The starting design was a nanobody modelled against the penicillinase repressor of Pedobacter sp. BMA. All structures and binding effects here are predictions, and experiments might show otherwise.

Target sequence: MLKNKFNRIEMQILEALWIQENLLSRDILENVNSSKIAYSTLSMSLRLLENKGFISHRKVNNAFHYYAILKKEDYLVSLIKGILDGHFSSNQDELINYIH

Starting nanobody: DVQLVESGGGLVQPGGSLRLSCAASGRTFSTRPMGWFRQAPGKEREFVVAILSGGYTIDAVSLEGRFTISRDNAKNTVYLQINSLRPEDTAVYYCASTGGLVPYSLSSSEGYAYWGQGTLVTVSS

Co-folded model of the target and the binder:
């Protein structure tokens, strides 16, 4: 079974950082589709993603600028691997045959 | 910024298992993604697996899960467990680390700034 690794807020953070590197936390807040979330909720989500190694930051002019460590391509490959392992016995040819 | 030394290569029989080690020196190992690549004779270097600092792994789809990466941040060491060895796994295996930035996909060699010298794995026929 394919499992979504990230909740909605985490996914929106990653998608924002896949489009534009070096975002301040307030810039990320503006980009999150559920923009009604509190800053503290965003800060916790950023911390969790960073602790797991999916994003990082650098300090520029006394502010944290975030960037993605897990790239969009790496995430998509991981989803494909999950489908193969869960439903096609890790066999690329079975998946390819299914979608033709 | 980081020096990487692979070890554990050698001659193994088909169906066997082998564990490679990659010792890292440098002050930021625990915050960096690490990867394993391999290069068979006459072939281009290919991605095997990568691991993020928090333990999330990215596997090459074509290798059917026979390769498992792990890391021990206390020892500044990354491991590659290779199971069910086949003659086509014969290659020089390279450990790699990102730089301070990660501008590219972790499955691409361009995403890595530091490389070890490699360790040879030979699977006898």

Residues are numbered sequentially along each chain, not by an antibody scheme. In CDR2, Leu52 and Tyr56 lay against the target's Phe54 and Leu70, Gly54 made a backbone hydrogen bond with target Lys52, and Ile58 rested on target Asp74. Framework Val61 met the target's Lys81, Leu84 and Gln92. In CDR3, Val102 sat against target Ile69, while Ser105, Leu106 and Ser107 hydrogen-bonded to Asp74 on a target helix. Each variant was made from the best design so far, called the template.

## Variant 1: L101S

Leu101 in CDR3 only grazed the target's Arg58. With serine there, predicted binding was stronger, and this became the template. Ser101 brushed target Arg58 and Tyr67, and Gly100 lost its bond to Tyr67. In CDR2, Tyr56 reached target Asn4, while Thr57 and Asp59 engaged target Lys3. Removing a poorly buried leucine may have let the binder settle differently, but the local contacts explain little.

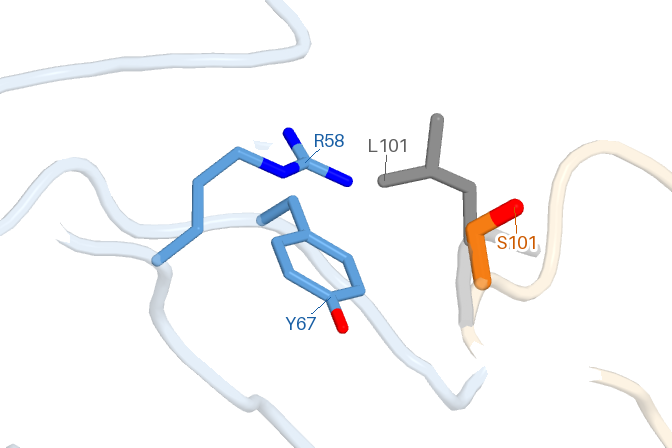
L101S beside target Arg58 and Tyr67, with the old side chain gray, the new one orange and target residues blue. These views use one predicted model apiece and draw its polar contacts as dashes; the text follows the consensus of the predictions, so the two can differ.

## Variant 2: G54A

Gly54 in CDR2 was bonded backbone to backbone with the target's Lys52. Adding a methyl group made the modelled interaction much weaker. Ala54 leaned on Lys52 without the hydrogen bond, and the binder's links to target Lys3 and Asn4 disappeared. This close approach probably needs glycine's small size or backbone freedom.

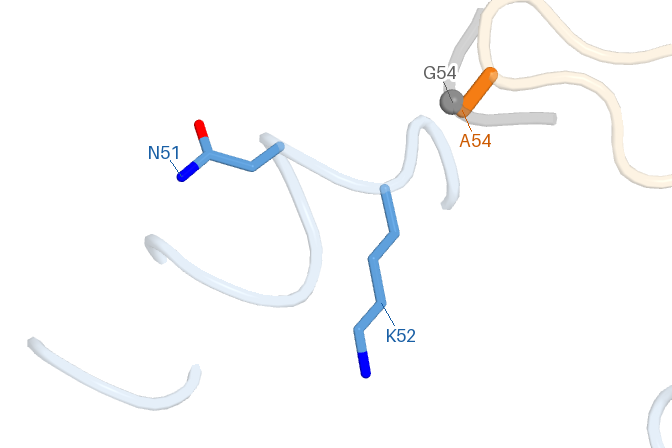
G54A with target Asn51 and Lys52.

## Variant 3: Y56S

The binder's Tyr56 lay against target Asn4, Phe54, Leu70 and Ser78. The serine variant came out far behind in the prediction and could not be placed reliably. Serine keeps a hydroxyl but presumably cannot cover the nonpolar surface of Phe54 and Leu70 as a ring does.

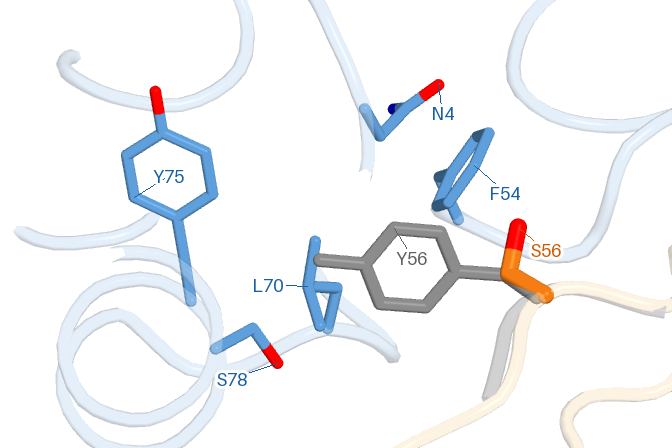
Y56S laid onto the template's pose, with target Asn4, Phe54, Leu70, Tyr75 and Ser78.

## Variant 4: D59S/L106P

Asp59 in CDR2 formed a salt bridge with target Lys3 and touched Lys81, while Leu106 in CDR3 bonded through its backbone to target Asp74. Predicted binding fell sharply, and the binder's position became uncertain. Proline has no amide hydrogen to offer Asp74, and serine has no charge for Lys3, so either mutation could have contributed.

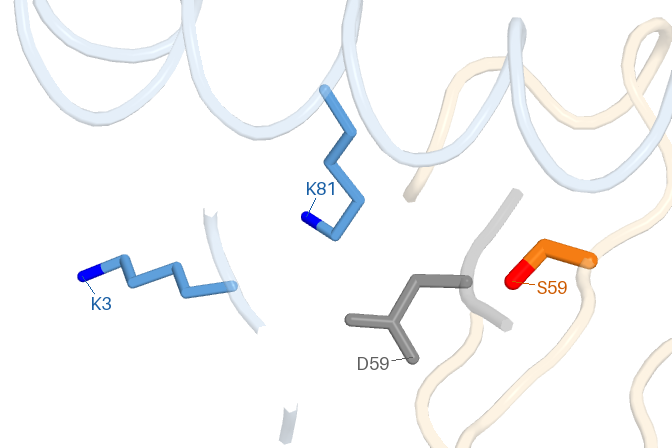
The D59S mutation with target Lys3 and Lys81.

## Variant 5: G54A/T57R

In CDR2, Gly54 held the backbone of target Lys52, and Thr57 hydrogen-bonded to target Lys3. The modelled interaction became far weaker, with no dependable binding mode. G54A had been costly alone and might account for this. Arginine near a lysine could add repulsion, but its effect was not isolated.

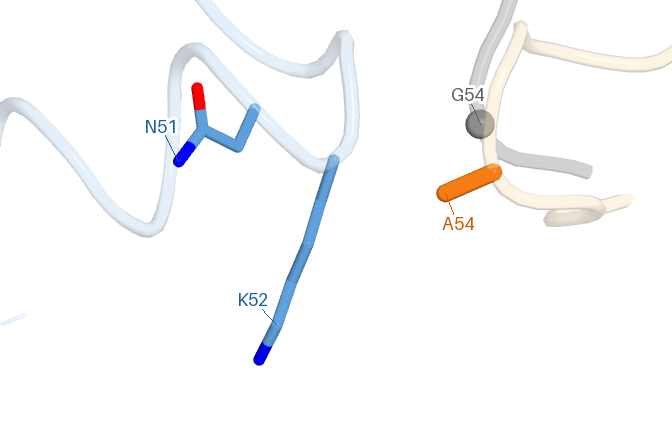
The G54A mutation near target Asn51 and Lys52.

## Variant 6: S105M

Ser105 in CDR3 hydrogen-bonded to the target's Asp74. Methionine came out behind in the prediction. It rested on target Glu73 without bonding to Asp74, and the CDR2 links to target Lys3 were lost too. A small hydroxyl seems better suited to this acidic spot than a long nonpolar chain.

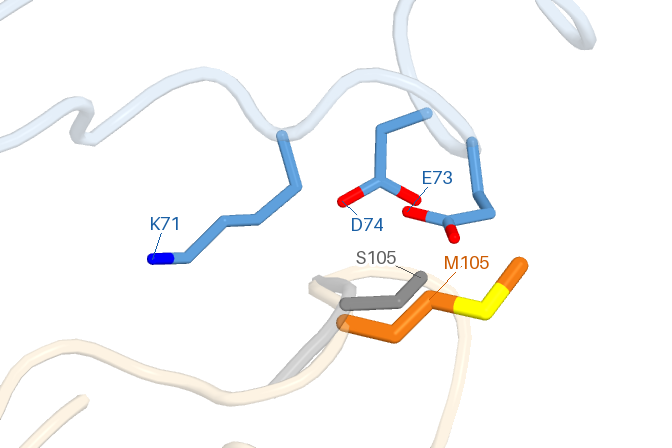
S105M with target Lys71, Glu73 and Asp74.

## Variant 7: L52E

The binder's Leu52 sat on target Phe54 and Leu70. With glutamate, predicted binding was much weaker and no convincing pose emerged. The likely cost was stripping water from a carboxylate to press it against hydrophobic side chains.

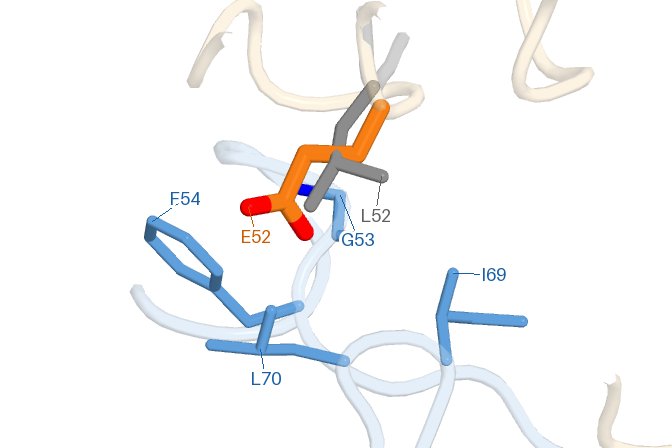
L52E superposed on the template's pose, with target Gly53, Phe54, Ile69 and Leu70.

## Variant 8: D59S/S101T

The binder's Asp59 paired with target Lys3 and lay against Lys81, while Ser101 skimmed target Arg58 and Tyr67. The modelled interaction got weaker. Thr101 kept the same light contacts, but Ser59 only grazed target Val77 and Lys81. The links to target Lys3 and Asn4 went, as did binder Ser107's bond to Asp74. The contacts point toward position 59, though neither mutation was tested alone.

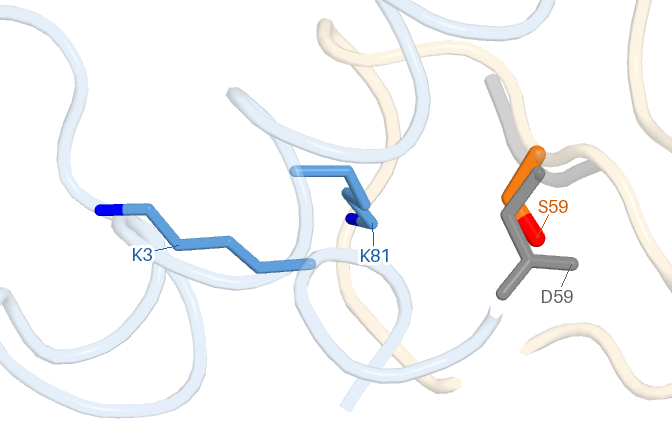
The D59S mutation beside target Lys3 and Lys81.

## Variant 9: Y104V

Tyr104 in CDR3 made only glancing contact with target Lys71. Valine left predicted binding essentially unchanged, so the template stayed. Val104 was just as peripheral, suggesting that the ring contributed little. Binder Glu64 picked up target Ser90, and the links to target Lys3 vanished without a net penalty, so they were apparently dispensable.

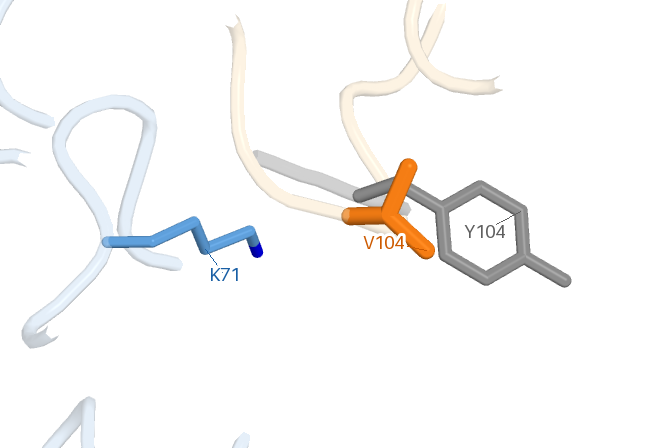
Y104V next to target Lys71.

## Variant 10: Y56F/P103T

The binder's Tyr56 contacted target Asn4, Phe54, Leu70 and Ser78, and Pro103 in CDR3 brushed target Lys71. This pair came out ahead in the prediction and became the template. Phe56 kept the same seat, exchanging Asn4 for Lys5, and Thr103 stayed marginal. Binder Asp59 moved its salt bridge from target Lys3 to Lys81, and Val61 gained target Leu84. The tyrosine hydroxyl seemed unnecessary, but the gain could have come from either the ring change or a freer CDR3.

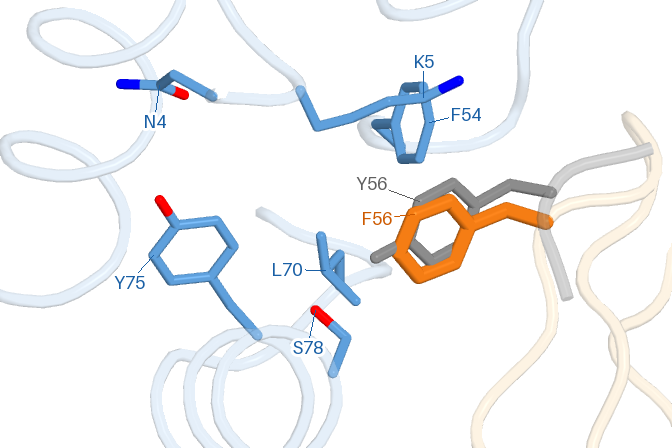
The Y56F mutation among target Asn4, Lys5, Phe54, Leu70, Tyr75 and Ser78.

## Variant 11: S53K/S107T

Ser53 in CDR2 scarcely reached target Gly53, and Ser107 in CDR3 hydrogen-bonded to target Asp74. The modelled interaction got stronger, and both mutations were carried forward. Binder Lys53 bonded to the backbone of target Glu50 and lay along Asn51 and Gly53, while Thr107 held Asp74 through its backbone. Binder Ile58 gained target Leu70 and Val77, although Asp59 lost its salt bridge. Lysine's reach and charge plausibly suit the end of this target helix, but threonine may share the credit.

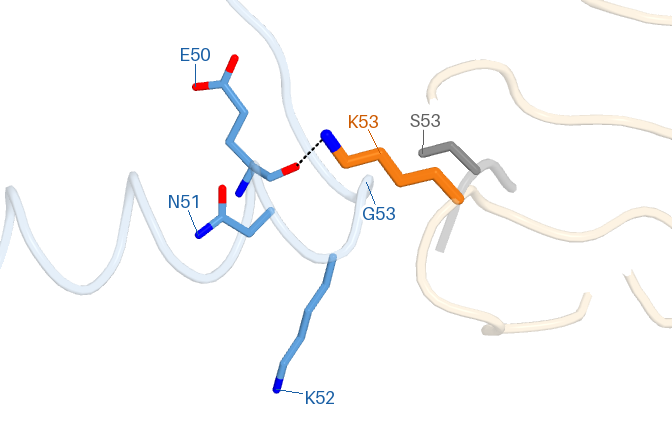
The S53K mutation with target Glu50, Asn51, Lys52 and Gly53.

## Variant 12: K53E/F56K

The binder's Lys53 bonded to the backbone of target Glu50, and Phe56 covered target Phe54, Leu70 and Ser78. Predicted binding dropped steeply, leaving no trustworthy placement. Glutamate cannot donate that hydrogen bond, and lysine puts a charge on the hydrophobic patch, so both are plausible culprits.

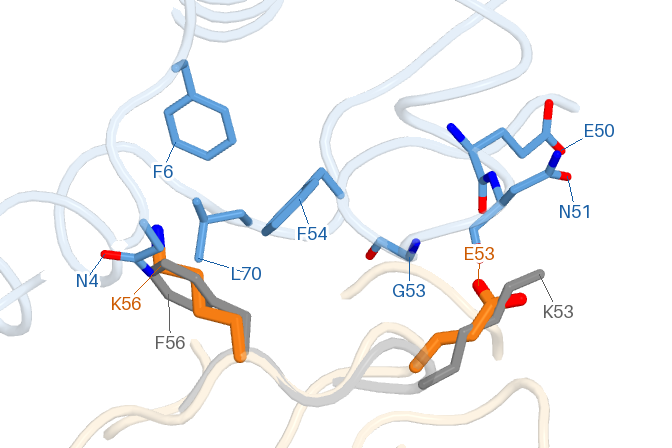
K53E/F56K laid onto the template's pose, with target Asn4, Phe6, Glu50, Asn51, Gly53, Phe54 and Leu70.

## Variant 13: T57A/S105R

The binder's Thr57 now just grazed target Ser78, while Ser105 touched target Glu73 and bonded to Asp74. The variant finished far behind in the prediction. Ala57 made no lasting contact, and Arg105 lay against target Lys71 instead of pairing with either acid. Binder Val61 slipped from target Ile80 and Lys81 toward Gln92. As with methionine, a long side chain at 105 gave up the Asp74 bond, a likely cause, though T57A may have added to the loss.

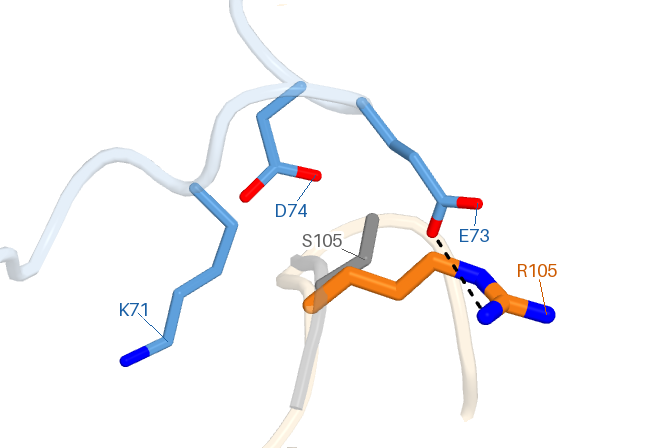
The S105R mutation with target Lys71, Glu73 and Asp74.

## Variant 14: I58T

Ile58 in CDR2 nestled against target Leu70, Asp74 and Val77. Threonine made the modelled interaction much weaker, barely reaching Asp74 and Val77. Binder Val102 lost target Ile69 and Ser105 lost its Asp74 bond, despite a restored salt bridge between Asp59 and target Lys81. Isoleucine's nonpolar bulk probably helped seat both loops.

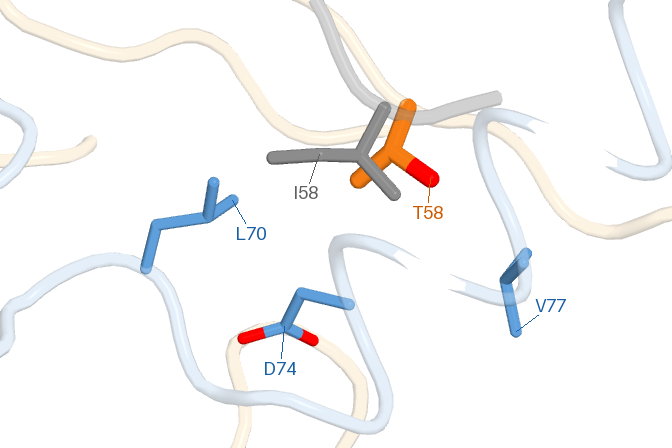
I58T with target Leu70, Asp74 and Val77.

## Variant 15: F56Y/D59Y

The binder's Phe56 lay on target Phe54, Leu70 and Ser78, and Asp59 rested against target Lys81. The pair came out level in the prediction and was not kept. Tyr56 added contact with target Asn4 and a hydrogen bond to Ser78, Tyr59 stayed on Lys81, and binder Val61 traded Lys81 and Leu84 for Val77. Unless opposing effects cancelled, either ring served at 56 and the charge at 59 was not essential.

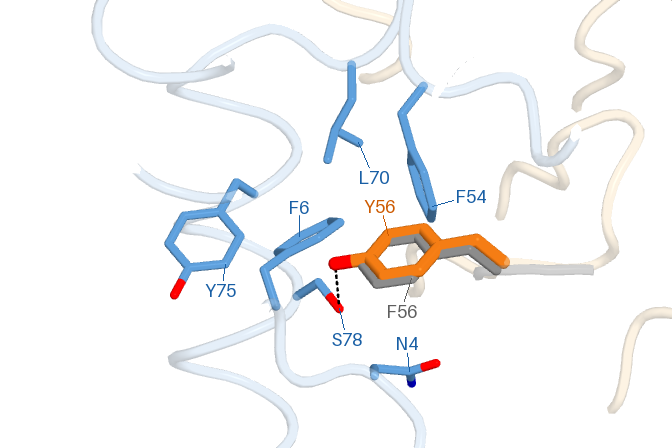
The F56Y mutation among target Asn4, Phe6, Phe54, Leu70, Tyr75 and Ser78.

## Variant 16: L52F/T107L

The binder's Leu52 contacted target Phe54 and Leu70, and the backbone of Thr107 bonded to target Asp74. Predicted binding was weaker. Phe52 additionally reached target Ile69, but binder Phe56 and Ile58 both lost Leu70. Leu107 touched target Val77 and gave up the Asp74 bond. Crowding at 52, the missing bond, or both could explain the decline.

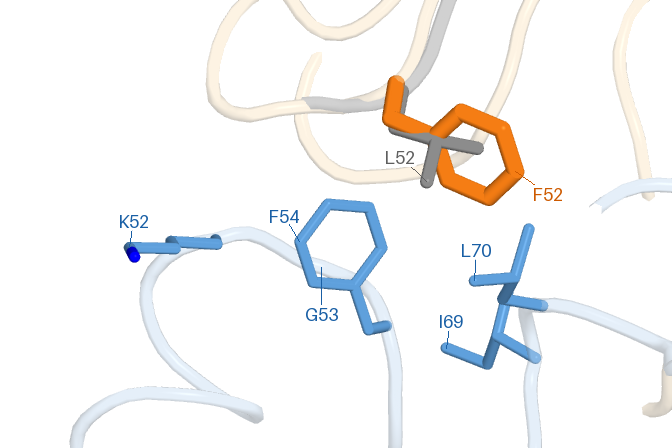
The L52F mutation with target Lys52, Gly53, Phe54, Ile69 and Leu70.

## What this target wants

The best design was variant 11, carrying S53K/Y56F/L101S/P103T/S107T. It came out far ahead of the start in the prediction, with a confidently modelled interface.

Final nanobody: DVQLVESGGGLVQPGGSLRLSCAASGRTFSTRPMGWFRQAPGKEREFVVAILKGGFTIDAVSLEGRFTISRDNAKNTVYLQINSLRPEDTAVYYCASTGGSVTYSLTSSEGYAYWGQGTLVTVSS

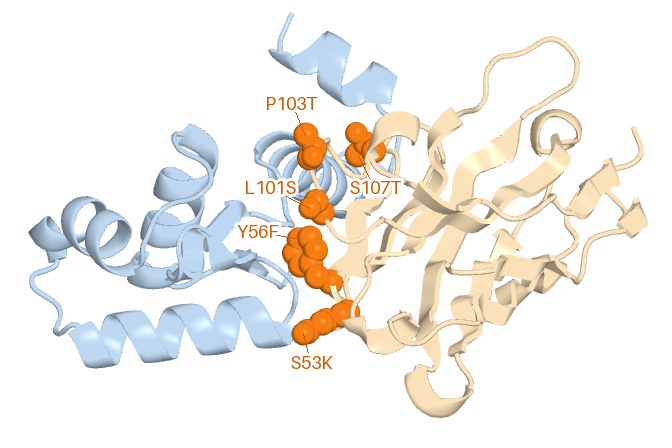
The final complex, with the target pale blue, the binder pale orange and side chains that differ from the start as orange spheres.

The predictions favored a hydrophobic CDR2 cluster around the target's Phe54, Leu70 and Val77: leucine at binder position 52, an aromatic ring at 56 and isoleucine at 58. Glycine at 54 preserved the backbone bond to target Lys52, and lysine at 53, gained together with Thr107, reached the backbone of target Glu50. Binder Val61 and Val102 added nonpolar contacts on the flanks.

The other anchor was target Asp74, where the favored designs had serine at binder position 105, an available backbone amide at 106, and serine or threonine at 107. Serine was preferred to leucine at 101, while 104 tolerated a smaller residue, and salt bridges from 59 appeared optional.

The predictions argued against charged or small polar residues in the hydrophobic cluster, even a methyl at 54, and long side chains at 105. Proline at 106, leucine at 107, phenylalanine at 52, glutamate at 53 and serine at 59 also warrant caution, although each was seen only alongside another mutation.